# Side-chain replacements in a minibinder against an Actinomycetota UBA domain-containing protein

The starting design is a helical minibinder of 76 residues whose second and third helices lie against the C-terminal part of its target, a UBA domain-containing protein from Actinomycetota.

Target sequence: MEELELMEDVTTVEIERDERAKVESWRLHVLIEAGYPLPLAERIAQSGADLHEAVTLVVNYSCRPELAAEILL

Starting design: NEEEEEEEEDEEEIRKEARKIYLELLSKASSSSSKEEISKIFMEKADYIYEKYGGESKYMKILLREAWKIFKKIIN

Predicted starting complex, target first:
């Protein structure tokens, strides 16, 4: 009983880490496609910044990626 | 902590100044301009601030973030 609950807890933590990594990887790909240099894209992908705002700034408003990062981070 | 409190007061004053400047600029733009032209004015002002203070300036960040919040309200 307790050992099964412990195994489930460990498995749940691993699943949550895997899903977070997938979300961050997807955010990173979207930012790269929008035109962000890799270092800035990584910082934004790992942050809590709104992905839609990040894309809108660079794509719709022609904002420099460096400036967009200053606004969002 | 006196230094921490002093920094917060400076930050708030900078925010007030930023709001005043950007509201005046965006208000003039929105009264006679398309969304595209308003966004161009915002980006030109933002780029000017970024180049003037360069990088991680506390003043620059506060101005840019406040201006972005105001711009979003005007466009939406």
């Amino acid at each position: 009983m307790e050992e099964l609950e412990l195994m489930e807890d460990v498995t749940t933590v691993e699943i949550e880490r895997d899903e977070r990594a997938k979300v961050e990887s997807w955010r990173l790909h979207v930012l790269i496609e929008a035109g962000y240099p890799l270092p800035l894209a990584e910082r934004i992908a790992q942050s809590g910044a709104d992905l839609h705002e990040a894309v809108t700034l660079v794509v719709n408003y022609s904002c420099r990626p460096e400036l967009a990062a200053e606004i969002l981070l | 902590n006196e230094e921490e409190e002093e920094e917060e007061e400076d930050e708030e004053e900078i925010r007030k100044e930023a709001r005043k400047i950007y509201l005046e600029l965006l208000s003039k733009a929105s009264s006679s301009s398309s969304k595209e032209e308003i966004s161009k004015i915002f980006m030109e002002k933002a780029d000017y601030i970024y180049e003037k203070y360069g990088g991680e300036s506390k003043y620059m960040k506060i101005l840019l973030r406040e201006a972005w919040k105001i711009f979003k309200k005007i466009i939406n």

All structures and outcomes here are computed predictions, untested by experiment.

On binder helix 2, Ser39 and Met43 touch target Tyr61, Ala46 and Tyr50 meet target Leu67, and Asp47 and Glu51 form salt bridges with target Arg64. On helix 3, Leu64 also meets target Leu67, while Trp68 lies across target Glu53, Leu57, Tyr61 and Ile71. Binder Phe71 rests against target Tyr61, Lys72 pairs with target Glu53, and Lys61 and Arg65 hydrogen-bond to the backbone of target Leu73.

## Trial 1: E51V and K72P

With E51V and K72P, the design scores far below the start and cannot be placed reliably on the target. Neither replacement can keep the original salt bridge, from binder Glu51 to target Arg64 or from Lys72 to target Glu53. Proline may also distort helix 3, but these effects are not separated.

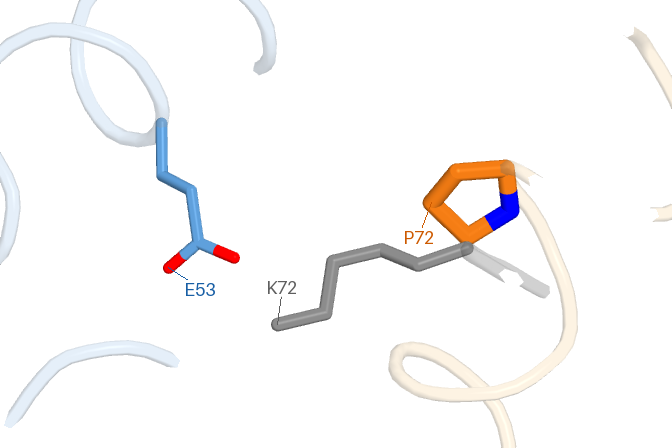
K72P near target Glu53, with the old side chain in gray, the new one in orange and the target in blue. The close-ups each come from a single predicted structure, whose polar contacts are dashed; the text goes by what most predictions agree on, which may be fewer bonds.

## Trial 2: M43K and K72V

Combining M43K with K72V makes predicted binding much weaker, and the binder's position becomes uncertain. Lysine puts a charge where Met43 lay against target Tyr61 and Cys63, while valine cannot pair with target Glu53. Either could be responsible.

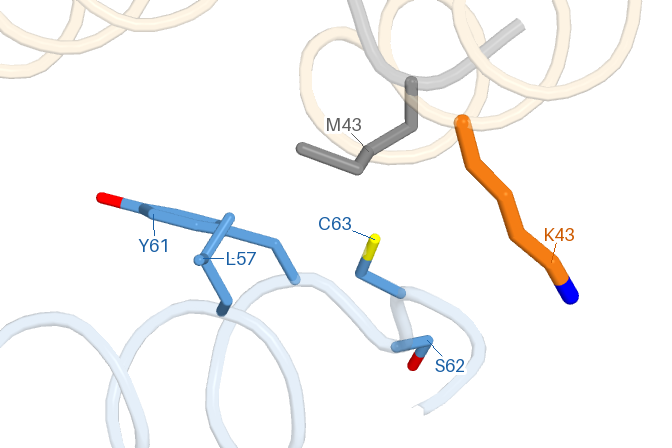
M43K with target Leu57, Tyr61, Ser62 and Cys63.

## Trial 3: A46Y

A46Y alone makes the modelled interface deteriorate sharply. Binder Ala46 touches target Leu67 with just a methyl group, and with tyrosine no dependable arrangement emerges. The ring probably needs more room than this spot offers.

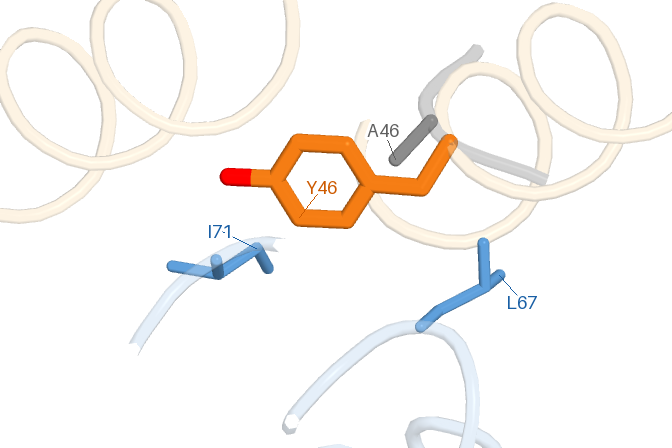
A46Y beside target Leu67 and Ile71.

## Trial 4: K35E

The K35E variant is predicted to bind more tightly than the start. Lys35, on binder helix 2, has no lasting contact with the target, whereas glutamate hydrogen-bonds to target Tyr61. A carboxylate is a good acceptor for a tyrosine hydroxyl, which plausibly explains the gain. An unfavorable approach between binder Glu56 and target Glu70 also disappears. This variant becomes the running best.

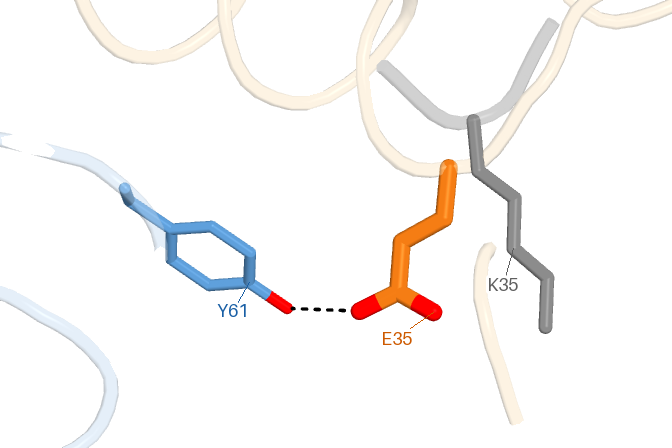
K35E and target Tyr61.

## Trial 5: E35L and L64M

Adding E35L and L64M gives a design that scores far below the running best, with no settled binding position. Leucine cannot make the hydrogen bond from binder position 35 to target Tyr61, and methionine is more flexible than the leucine that sat against target Leu67. Their shares of the loss are unknown.

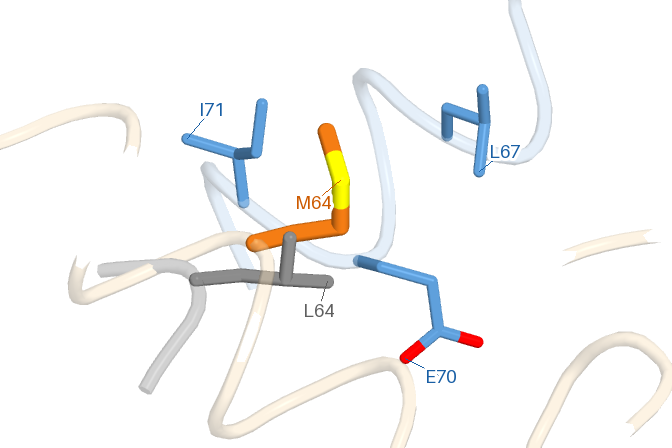
L64M among target Leu67, Glu70 and Ile71.

## Trial 6: L64P and R65M

Predicted binding is much weaker with L64P and R65M, and the complex is poorly defined. In the running best, binder Leu64 meets target Leu67, while Arg65 touches target Ile71 and hydrogen-bonds to the backbone of target Ile71 and Leu72. Methionine lacks arginine's donor groups, and proline may kink helix 3.

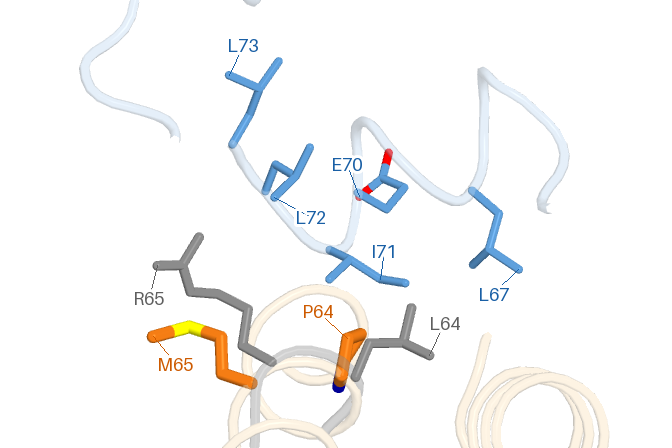
R65M and L64P, with the variant laid onto the earlier design's pose, near target Leu67, Glu70, Ile71, Leu72 and Leu73.

## Trial 7: E35P and D47S

The pair E35P and D47S is predicted to bind worse than the running best. Binder Pro35 loses the hydrogen bond to target Tyr61. Ser47 only grazes target Arg64 and Leu67, giving up aspartate's salt bridge, and binder Arg65 loses its bond to the backbone of target Ile71. Any of these polar losses may contribute.

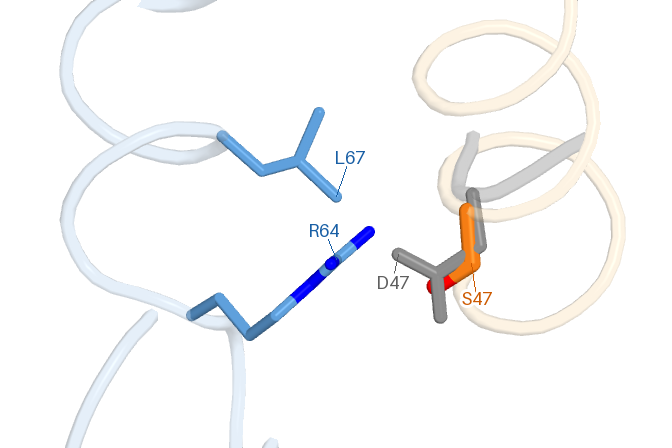
D47S next to target Arg64 and Leu67.

## Trial 8: Y50F and L64I

Under Y50F and L64I, the modelled interface deteriorates greatly. Binder Phe50 stays against target Arg64 and Leu67 but trades target Glu70 for Glu66. Ile64 keeps target Leu67 and adds Ile71, and binder Arg65 gains a bond to the backbone of target Glu70. The contacts do not explain so large a drop, though the missing hydroxyl or isoleucine's poorer fit in helices may matter.

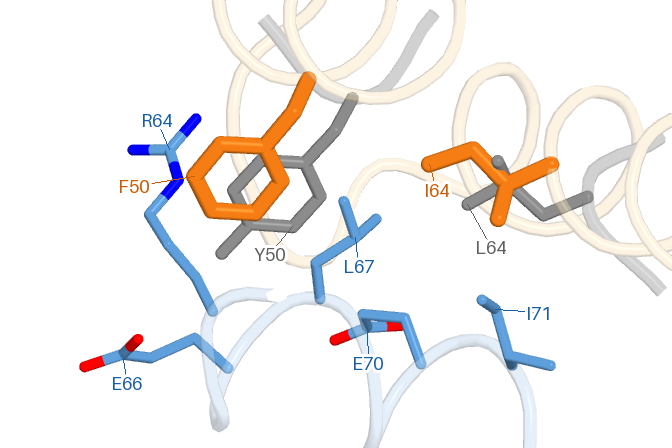
Y50F and L64I with target Arg64, Glu66, Leu67, Glu70 and Ile71.

## Trial 9: R65W

R65W scores below the running best. Tryptophan merely brushes target Ile71, and arginine's hydrogen bonds to the target backbone are gone. Binder Leu64 gains contact with target Ile71, but binder Glu56 again approaches the like-charged target Glu70. This single replacement suggests that the target's tail is better served by flexible hydrogen-bond donors than by aromatic bulk.

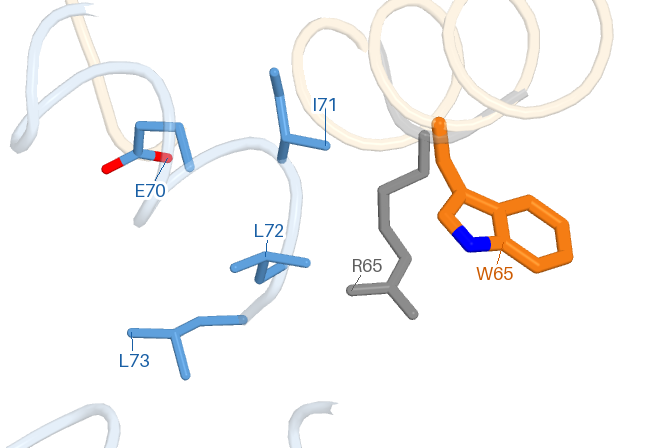
R65W near target Glu70, Ile71, Leu72 and Leu73.

## Trial 10: R65E and F71L

A design carrying R65E and F71L is predicted to bind far more weakly, and its placement is unreliable. Glutamate cannot donate arginine's backbone hydrogen bonds and brings negative charge toward target Glu70. Leucine removes the binder ring that rested against target Tyr61. Both are plausible causes.

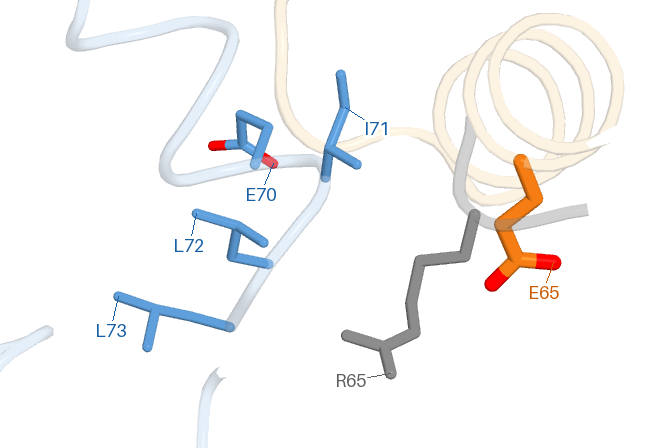
R65E near target Glu70, Ile71, Leu72 and Leu73.

## Trial 11: F71Y

With F71Y, predicted binding is much weaker. Binder Phe71 lies against target Tyr61, and adding just a hydroxyl leaves the binder without a clear docking position. The site may lack room or a partner for that polar group.

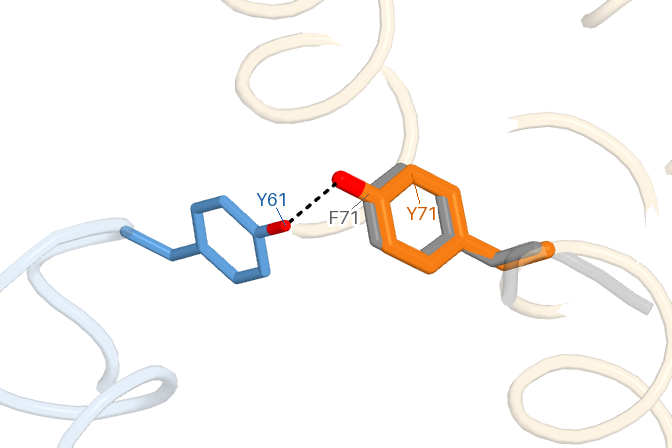
F71Y beside target Tyr61.

## Trial 12: Y50N

Y50N scores far below the running best. Binder Tyr50 spans target Arg64, Leu67 and Glu70, but asparagine reaches only Leu67. The salt bridge from binder Glu51 to target Arg64 also goes, as do the contacts of Met60 with target Glu70 and Arg65 with target Ile71. The ring appears to brace the surrounding interface as well as covering surface itself.

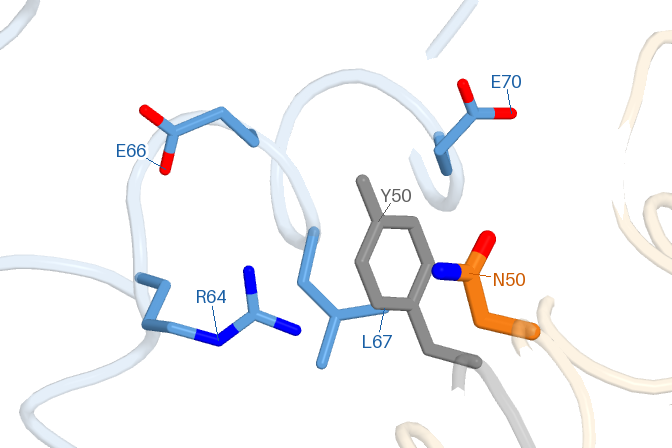
Y50N with target Arg64, Glu66, Leu67 and Glu70.

## Trial 13: S39N

The modelled interface deteriorates severely with S39N, and no trustworthy complex results. Binder Ser39 sits against target Tyr61, which also meets binder Glu35, Met43, Trp68 and Phe71. A larger polar side chain probably fits badly in such crowded surroundings.

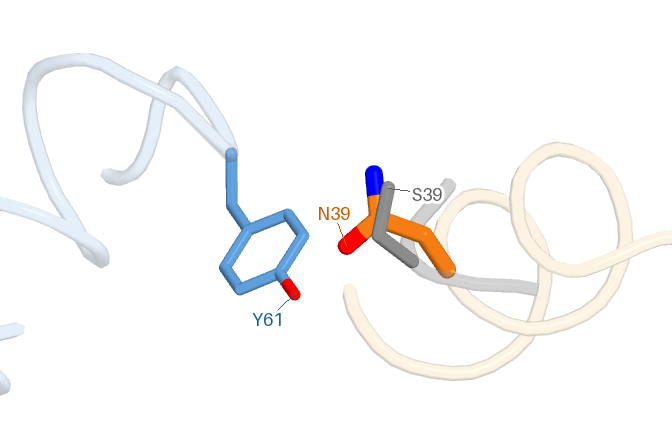
S39N and target Tyr61.

## Trial 14: I41V and G54K

Together, I41V and G54K are predicted to bind better than the running best. Neither binder position, 41 in helix 2 or 54 in the following loop, holds a persistent target contact before or after. Elsewhere, binder Leu64 gains target Glu70 and Ile71, while Arg65 no longer leans on target Ile71. A small shift in how the helices sit is possible, but neither replacement can be credited alone. Both join K35E in the running best.

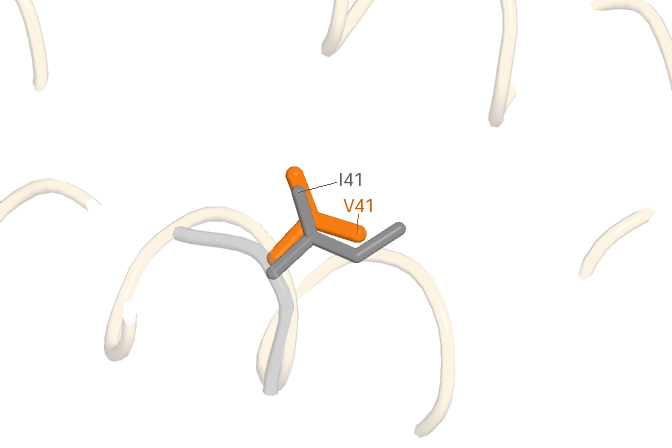
I41V, with no target residue close enough to be drawn.

## Trial 15: S39D and M43K

Introducing S39D and M43K makes predicted binding much weaker. Binder Asp39 still touches target Tyr61, but Lys43 meets target Ser62 instead of methionine's partners, Tyr61 and Cys63. Binder Glu35 loses its hydrogen bond, and Phe42 moves from target Ile71 to Leu57. New contacts from binder Lys61 to target Glu70 and Arg65 to target Ile71 do not compensate. Added bulk at 39, charge at 43, or both may disturb the fit around target Tyr61.

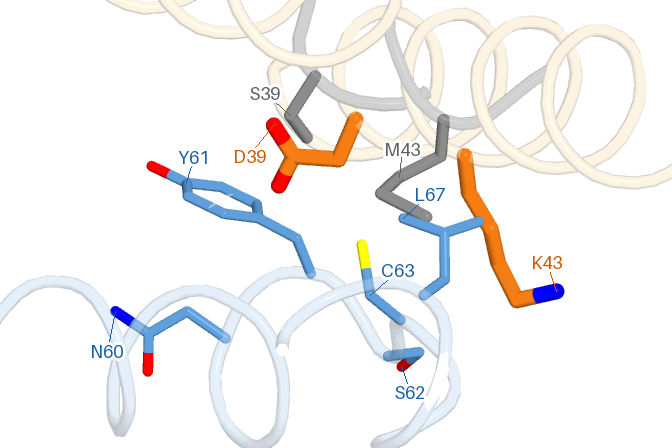
M43K and S39D with target Asn60, Tyr61, Ser62, Cys63 and Leu67.

## Trial 16: A18L and E36Q

With A18L and E36Q, the design scores above the running best, and both are kept. Neither position 18 in binder helix 1 nor position 36 in helix 2 engages the target consistently, before or after, so contacts do not explain the gain. Leucine might fill out the binder's core, and glutamine removes a negative charge from the binder of an acidic target, but both ideas are conjecture.

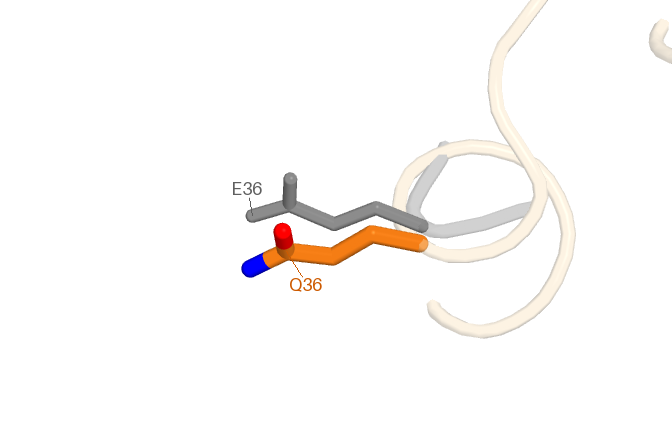
E36Q, with no target residue near enough to be shown.

## The final design

The overall best carries A18L, K35E, E36Q, I41V and G54K. It scores far above the start, and its interface is predicted with confidence.

Final design: NEEEEEEEEDEEEIRKELRKIYLELLSKASSSSSEQEISKVFMEKADYIYEKYKGESKYMKILLREAWKIFKKIIN

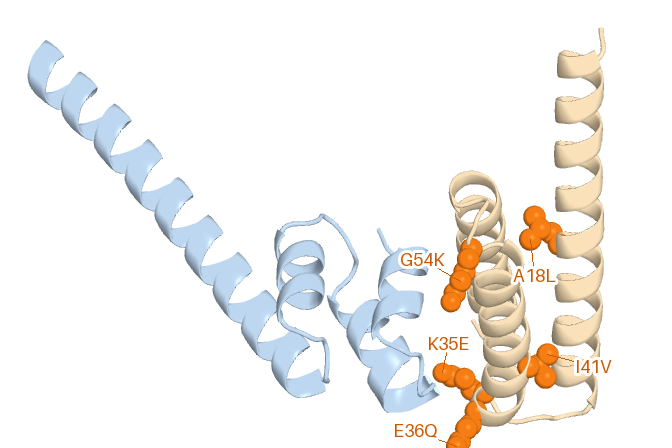
The whole final complex, with the target in pale blue, the binder in pale orange and side chains that differ from the start as orange spheres.

## What this target wants from a binder

The predictions favor a close fit around target Tyr61: a hydrogen-bond acceptor such as glutamate at binder position 35, a small serine at 39, nonpolar methionine at 43 and phenylalanine at 71. Binder Trp68 spans this patch and bonds to target Glu53, although no trial tests it.

Around target Leu67, Glu70 and Ile71, they favor a small residue at binder position 46, a broad tyrosine ring at 50 and leucine at 64, with Arg65 donating hydrogen bonds to the target's terminal backbone. The final design also pairs binder Asp47 and Glu51 with target Arg64, Lys61 with target Glu70, and Lys72 with target Glu53. Support for positions 43, 47, 51, 64 and 72 comes only from paired replacements, and position 61 is untested.

The predictions argue against extra bulk at binder positions 39 and 46, a hydroxyl on the ring at 71, a short polar residue at 50 and tryptophan at 65. Less directly, they discourage charge at 43, proline in the contacting helices and loss of salt bridges. Every gain in predicted binding leaves the original contact residues in place and changes positions at the rim of the interface or away from it.